# Fitting an antibody to an acidic surface on a DUF669 protein

This site on a DUF669 domain-containing protein mixes many carboxylates with a few hydrophobic side chains. An antibody Fv has to cover the nonpolar groups while compensating for the water it strips from the charged ones.

Target sequence: MSEENYNWNKFDKAVDVDEIKKDIKDAEDNSGDYPEIPDDTYEVSVAQMELKESKKGDPMLSIRYKIESGEYKGSLIFYNGVMQPNSQYVGLQIHNNDEMLRSLGVFEDDEVEFNGFKDYADLIMDIAEEVSDNDEYHYELEQTTNKKNKDFKDLKILKLLD

Starting Fv: VH: EVQLVQSGAEVKKPGSSVKVSCKASGGNFRKFRFSWVRQAPGQGLEWMGVILALFGKTNYAQKFQGRVTITADESTSTAYMELSSLRSEDTAVYYCARLRRRYLRLDSWGQGTLVTVSS VL: NFMLTQPHSVSESPGKTVTISCTRSSGSIGSNSVQWYQQRPGSAPTTVIYENSKRPSGVPDRFSGSIDSSSNSASLTISGLKTEDEADYYCQSGESSVIVLVFGGGTKLTVL

Backbone model:
């Protein structure tokens, strides 16, 4: 008996077509609109990090954290530490980036030092080579919403997981 | 300032093992990398390996691969080096030193531990 | 891996200048920082030069370090030699990607 006469309809009896359509719709909505990651503490790894330019052309420490467990596993949290060379706040901006880099645990605290952006890029690249996609470097990352501007999230490494 | 204090001298027979300790004070032990370097009488410095205290991750010089074990104990702030299957040519002073990850320099040294291997 | 080659010994008179060479066998001398250690008999090594040319606090400015890409070497220079400079001197470099250290064979400095 050829495949042309095979009755495929017999599989439809065991299938709830309306429930499948709902599941497809839910998947499509999620693929186009990633849910906002709520404030919480997450187990993360570093998927990527680099020194790059912001949209306005300023140097920026860019870290892509990947959630490794729980409901949001596989989701990304972005750290973007801009450093504006012409701002009166550049010292604080660099200090905040230094604290983030120190918390990654690759270098001792006094080894994380700003000696110009070329040197800083090299420092960041060395850390990135060691921590990126590395199962030994998992972190407890806290996300909180900035009290002064609700559009911004504050990120803090609470500890390096062992 | 980081200080490294090593265990005392040891006399061992061929075929046995030795374990030398290195207690660190100052700084953040979890972030330390400890390197072990030995020096046979009248000879030069010979790198043996390194450990990152945080994960116990090691890298050993090829010459010592399979005979050396380097460990770290955060609870006591102590690193250890164990060398097995001792031979007379393993007679040396064994140093621990803090390895700075940036630029790969040894910036603090223990006082050294003499290990004598004789029958 | 690469090797660092030093002269076995050098000697010079008090008040004079000595230069101890450290030649890298493969790859560029500039690829990794070069350190210099001084070791007196019965003592642990101490740093006299780090990051090619920097002196730790307490090391006199008569100690200097340099690298030379054309000869693929580093140099430790000690001017105004004193009898207390009589010691063994080691250069050290490494490979950052795999965290490997390499020492030169050492140079015995005699101050006559």
């Amino acid at each position: 008996m050829s495949e042309e006469n095979y009755n495929w309809n017999k599989f439809d009896k065991a299938v709830d077509v309306d429930e499948i359509k709902k599941d497809i719709k839910d998947a499509e909505d999620n693929s186009g609109d990633y849910p906002e990651i709520p404030d919480d503490t997450y187990e993360v790894s570093v998927a990527q990090m680099e020194l790059k330019e912001s949209k306005k052309g300023d140097p920026m420490l860019s870290i892509r954290y990947k959630i490794e467990s729980g409901e949001y596993k596989g989701s990304l949290i972005f750290y973007n530490g801009v450093m504006q060379p012409n701002s009166q706040y550049v010292g604080l901006q660099i200090h905040n980036n230094d604290e983030m880099l120190r918390s990654l645990g690759v270098f001792e605290d006094d080894e994380v030092e700003f000696n110009g952006f070329k040197d800083y890029a090299d420092l960041i690249m060395d850390i990135a080579e060691e921590v990126s996609d590395n199962d030994e470097y998992h972190y407890e990352l806290e996300q909180t919403t900035n009290k002064k501007n609700k559009d911004f999230k504050d990120l803090k490494i609470l500890k390096l997981l062992d | 300032e980081v200080q490294l204090v090593q265990s005392g001298a040891e006399v061992k027979k061929p075929g046995s093992s030795v374990k030398v300790s290195c207690k660190a004070s100052g700084g953040n032990f979890r972030k330390f990398r400890f390197s072990w370097v030995r020096q046979a009488p009248g000879q030069g410095l010979e790198w043996m390996g390194v450990i990152l205290a945080l994960f116990g991750k090691t890298n050993y010089a090829q010459k010592f691969q399979g005979r050396v074990t380097i460990t770290a104990d955060e609870s006591t702030s102590t690193a250890y080096m164990e060398l097995s299957s001792l031979r007379s040519e393993d007679t040396a002073v064994y140093y621990c030193a803090r390895l700075r990850r940036r630029y790969l320099r040894l910036d603090s040294w223990g006082q050294g531990t003499l290990v004598t291997v004789s029958s | 891996n690469f090797m660092l080659t030093q002269p076995h010994s050098v000697s010079e008179s008090p008040g004079k200048t000595v230069t101890i060479s450290c030649t890298r066998s493969s790859g560029s001398i500039g690829s990794n920082s070069v350190q210099w250690y001084q070791q007196r008999p019965g003592s642990a090594p101490t740093t006299v030069i780090y990051e090619n040319s920097k002196r730790p606090s307490g090391v006199p400015d008569r100690f200097s370090g340099s690298i030379d890409s054309s000869s693929n070497s580093a140099s430790l220079t000690i001017s105004g030699l004193k009898t207390e400079d009589e010691a063994d001197y080691y250069c050290q470099s490494g490979e950052s990607s795999v965290i490997v250290l390499v020492f030169g064979g050492g140079t015995k400095l005699t101050v006559l």

All structures and outcomes here came from predictions rather than measurements. Residues are numbered sequentially along each chain, with the antibody's marked heavy or light. Each round began from the best design so far, called the parent sequence.

## Round 1: heavy L54I+R105G and light G94S

Heavy L54 in CDR-H2 rested against target L160, while heavy R105 in CDR-H3 and light G94 in CDR-L3 had no lasting target contact. According to the prediction, the variant bound better than the starting Fv, and it became the parent sequence.

Heavy I54 still met target L160, and the other two positions remained unengaged. The contacts did not explain the gain, and no single mutation could be credited.

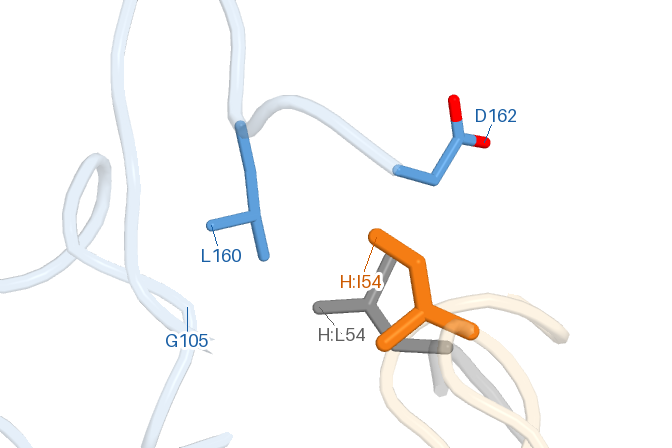
Heavy L54I is shown with the old side chain gray, the new one orange, and target G105, L160 and D162 blue. Only one of the repeated predictions is pictured each time, with dashes for its possible hydrogen bonds; the discussion ignores those that don't recur across predictions.

## Round 2: heavy F32L

Heavy F32 in CDR-H1 lay against target E108. The mutation left predicted binding about the same, and the parent sequence stayed.

Leucine also touched target E108, suggesting that this contact did not require an aromatic ring.

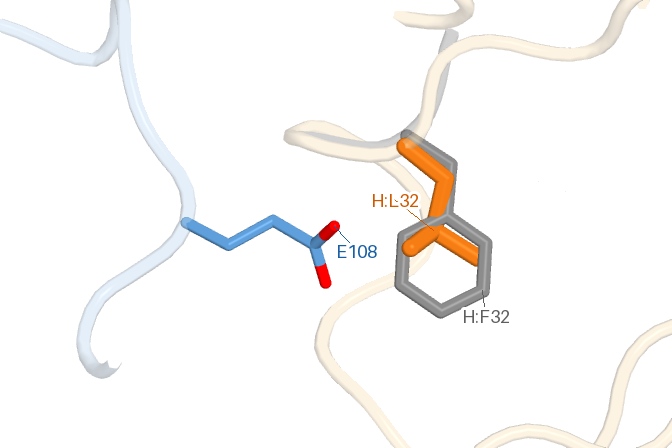
Heavy F32L is shown beside target E108.

## Round 3: heavy R33Y+F55L+R100Y

Heavy R33 in CDR-H1 bonded to the target's V106 backbone and paired with its E130. Heavy F55 in CDR-H2 covered target E136, Y137, L160 and D162, and heavy R100 in CDR-H3 formed salt bridges with target E108, D110 and E111. The combination was predicted to lower affinity sharply and was dropped.

The variant could not be placed reliably on the target. Losing arginines among so many acids was a plausible cause, although the mutations' effects could not be separated here.

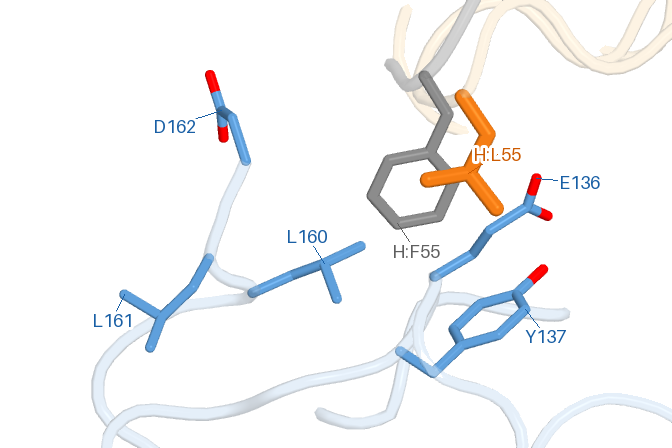
Heavy F55L is shown with target E136, Y137, L160 and D162.

## Round 4: heavy F32R

Heavy F32 offered target E108 only an uncharged ring to lean on. The arginine variant was predicted to outbind the parent sequence and replaced it.

Heavy R32 kept the packing and added a salt bridge to target E108. Since leucine had made little difference, charge probably supplied the benefit. Heavy K31, L52 and F55 also gained contacts with target G105, V106 and Y139, respectively.

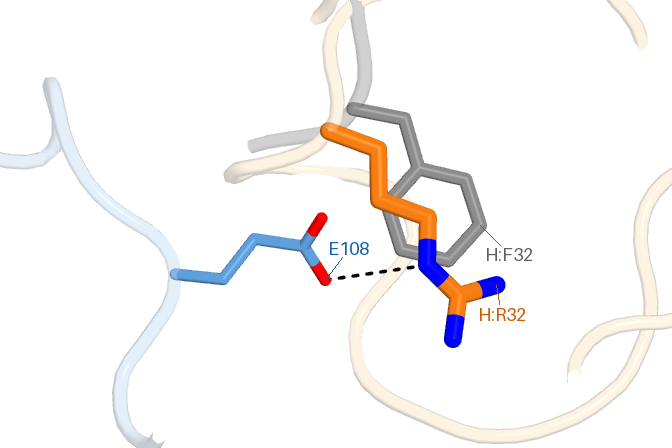
Heavy F32R is shown beside target E108.

## Round 5: heavy R33K

Heavy R33 linked the target's V106 backbone and E130 carboxylate. In the prediction, the lysine variant bound worse than the parent sequence, which was retained.

Lysine preserved the backbone hydrogen bond but lost the salt bridge, and some CDR-H2 packing disappeared. Arginine's longer, forked side chain was probably needed to reach both partners.

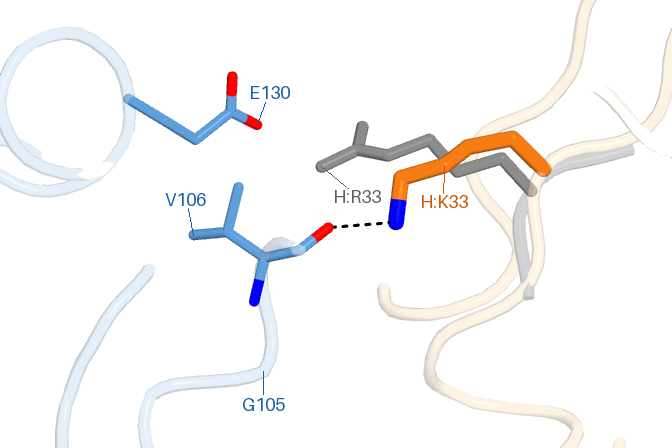
Heavy R33K is shown with target G105, V106 and E130.

## Round 6: heavy I54V

Heavy I54 sat against target L160. Shortening it to valine improved modelled binding, and the mutation was carried forward.

Valine touched the same leucine, so the contacts left the improvement unexplained.

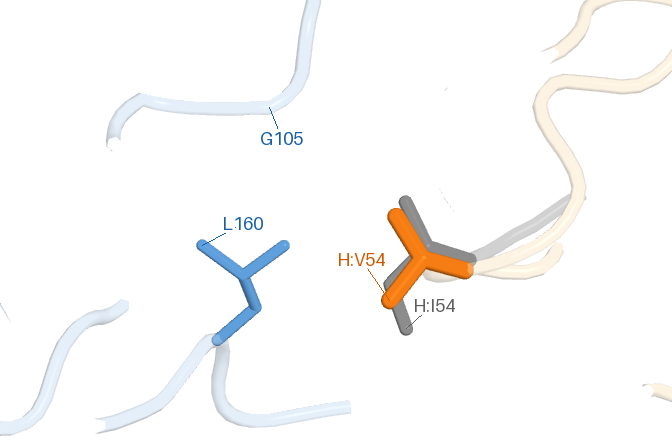
Heavy I54V is shown near target G105 and L160.

## Round 7: heavy K31Y+K57Y+R102I

Heavy K31 in CDR-H1 paired with target D109 and touched target R102, G105 and E108. Heavy K57 in CDR-H2 engaged target E136 and Y137, while heavy R102 in CDR-H3 contacted target F107, E111, D119 and L123. The variant was computed to be strongly affinity-lowering and was discarded.

No dependable binding geometry emerged. Each mutation removed a positive charge from a salt bridge, which likely mattered, but their individual shares were unresolved.

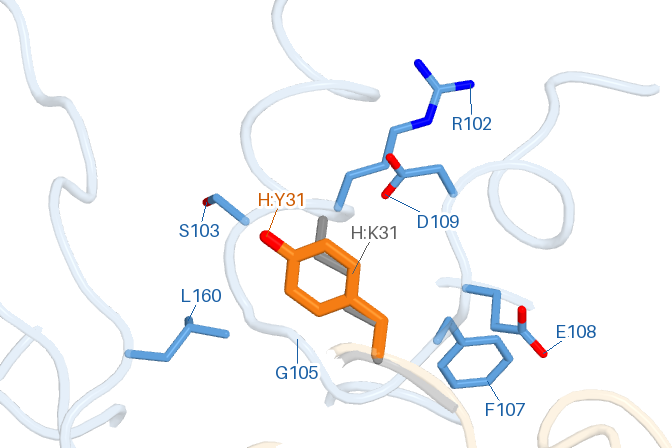
Heavy K31Y, overlaid on the parent's pose, is shown with target R102, G105, E108 and D109.

## Round 8: heavy R101K

Heavy R101 in CDR-H3 lay against target F107, paired with target E130 and hydrogen-bonded through its backbone to target E111. The lysine variant underperformed the parent sequence in predicted binding and was not kept.

Those contacts all survived, though heavy L52 lost touch with target V106. Lysine may have fitted less well despite carrying the same charge, but the local contacts gave no clear reason.

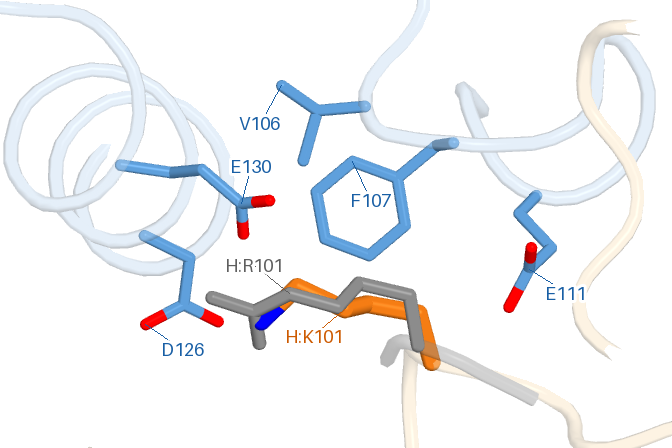
Heavy R101K is shown with target F107, E111 and E130.

## Round 9: heavy F55G

Heavy F55 now nestled among target G105, Y137, Y139 and L160. The glycine variant was predicted to bind worse, so the parent sequence stood.

Glycine merely grazed target D162. Removing the ring probably left this largely nonpolar patch uncovered.

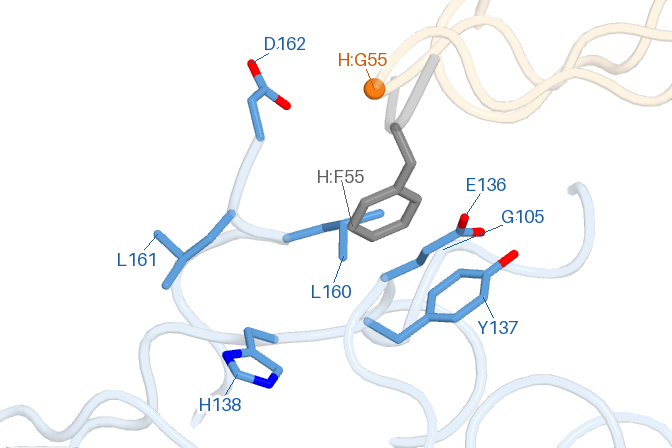
Heavy F55G is shown with target G105, Y137, L160 and D162.

## Round 10: heavy F55Q

The same ring, against target G105, Y137, Y139 and L160, was exchanged for a polar amide. This weakened modelled binding and was set aside.

Glutamine reached target Y137 and L160 and bonded to the target's E136 backbone, but missed target G105 and Y139. The hydrogen bond apparently could not repay the lost packing.

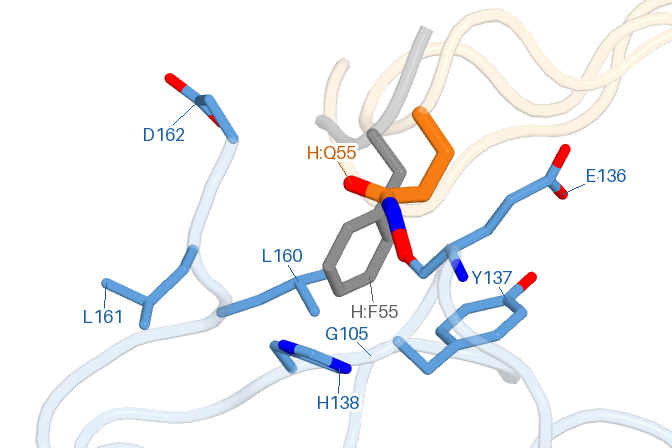
Heavy F55Q is shown with target G105, E136, Y137 and L160.

## Round 11: heavy R102I

Heavy R102 lay along target F107 and L123, held target D119 by both carboxylate and backbone, and bonded through its own backbone to target E111. The mutation was predicted to reduce affinity greatly and was rejected.

Isoleucine kept contact with target F107 and E111 but lost target D119 and L123. The position seemed to need both length and a charged tip.

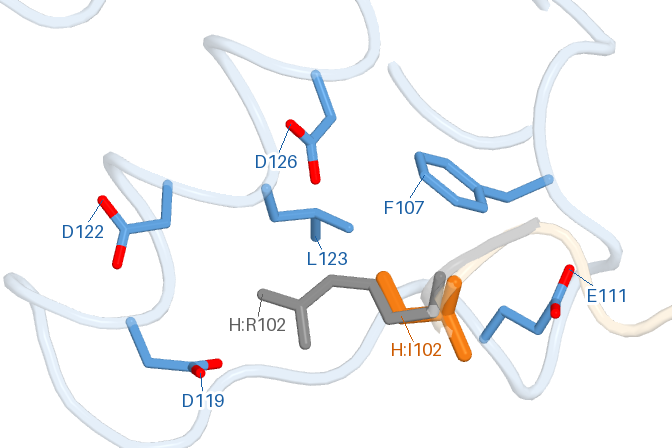
Heavy R102I is shown with target F107, E111, D119 and L123.

## Round 12: heavy R30F+F55Y+R101K

Heavy R30 in CDR-H1 only brushed target L160, heavy F55 covered the patch around target Y137, and heavy R101 paired with target E130. The variant fell far short of the parent sequence in computed binding and was dropped.

Heavy F30 settled against target L160. Heavy Y55 bonded to the target's E136 backbone but left target G105 and Y139, and heavy K101 lost its salt bridge. Heavy R101K had been unfavorable alone, but the larger loss could not be assigned to one mutation.

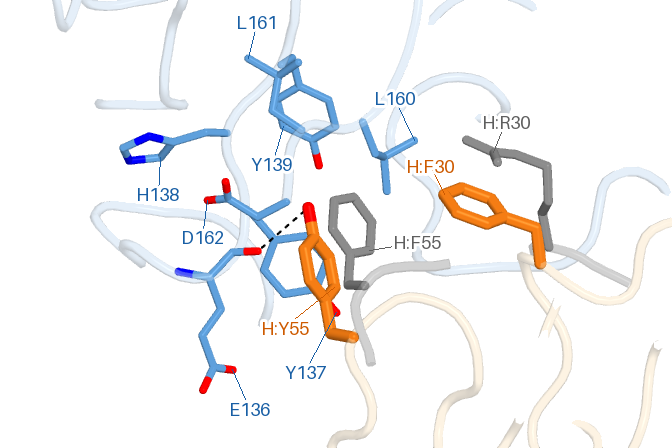
Heavy F55Y and R30F are shown with target E136, Y137, Y139 and L160.

## Round 13: heavy R102W

Heavy R102 stretched past target F107 and L123 to target D119. According to the prediction, the tryptophan variant bound far worse, leaving the parent sequence in place.

Tryptophan touched only target F107. As with isoleucine, hydrophobic bulk appeared to be no substitute for arginine's polar bonds.

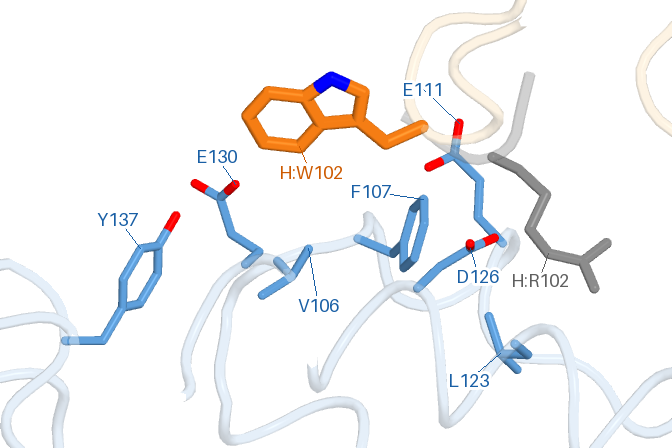
Heavy R102W is shown with target F107, E111 and L123.

## Round 14: heavy R100Y

Heavy R100 formed salt bridges with target E108, D110 and E111. Tyrosine made predicted binding much weaker and was not adopted.

The ring rested on target E111 but could not balance the clustered negative charge. A new salt bridge from heavy R98 to target D110 apparently did not compensate.

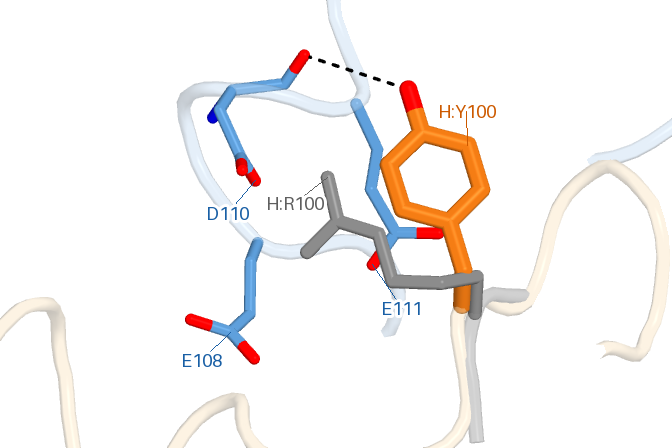
Heavy R100Y is shown with target E108, D110 and E111.

## Round 15: heavy V54S

Heavy V54 touched target L160. The serine variant was predicted to roughly preserve affinity, and the parent sequence stayed.

Serine exchanged that packing for a hydrogen bond to the target's G105 backbone, plausibly an even trade.

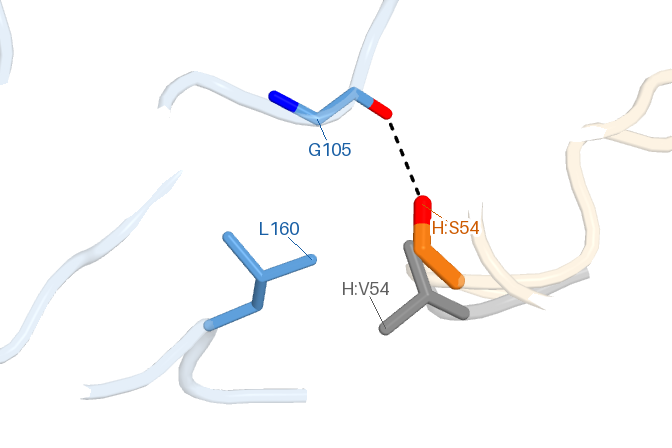
Heavy V54S is shown near target G105 and L160.

## Round 16: heavy R98H

Heavy R98 in CDR-H3 formed a salt bridge with target E108. The histidine variant about matched the parent sequence in modelled binding and did not replace it.

Histidine hydrogen-bonded to the same glutamate. Heavy R32 and R100 also paired with that acid, perhaps making this charge dispensable.

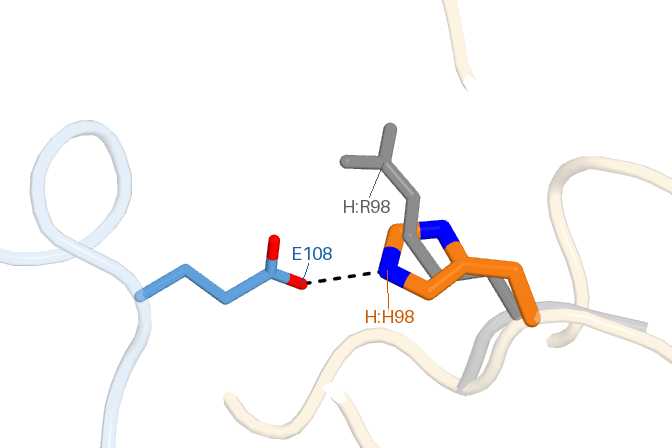
Heavy R98H is shown beside target E108.

## What this target wants from a binder

The best design came from round 6 and carried heavy F32R+L54V+R105G and light G94S. It was predicted to bind far better than the starting Fv, with a confidently modelled interface.

Final Fv: VH: EVQLVQSGAEVKKPGSSVKVSCKASGGNFRKRRFSWVRQAPGQGLEWMGVILAVFGKTNYAQKFQGRVTITADESTSTAYMELSSLRSEDTAVYYCARLRRRYLGLDSWGQGTLVTVSS VL: NFMLTQPHSVSESPGKTVTISCTRSSGSIGSNSVQWYQQRPGSAPTTVIYENSKRPSGVPDRFSGSIDSSSNSASLTISGLKTEDEADYYCQSSESSVIVLVFGGGTKLTVL

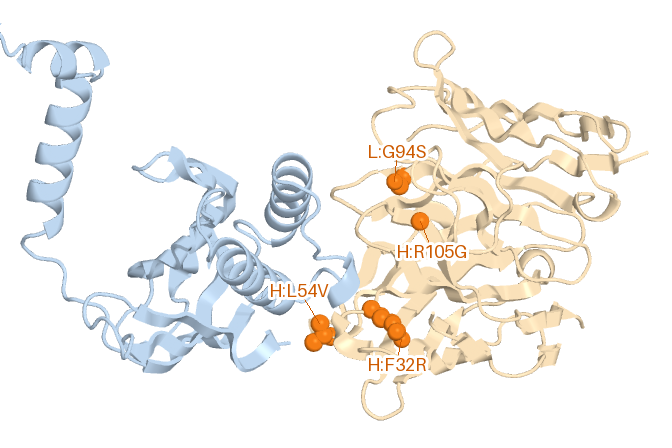
The final complex is shown with the target pale blue, the antibody pale orange, and side chains that differ from the start as orange spheres.

The predictions favored a positively charged heavy-chain surface. At its core, heavy R100 faced target E108, D110 and E111, heavy R102 reached target D119, and heavy R33 and R101 met target E130. Arginine was also preferred at heavy 32, beside target E108. Heavy K31 and K57 added salt bridges, though neither was tested alone.

Next to these charges, the predictions favored phenylalanine at heavy 55 to cover target G105, Y137, Y139 and L160, with a small residue, valine or serine, at heavy 54. Heavy 98 accepted arginine or histidine.

The changes to avoid, by these predictions, were uncharged aliphatic or aromatic replacements at heavy 100 and 102, glycine or glutamine at heavy 55, and even the seemingly conservative lysine at heavy 33 and 101.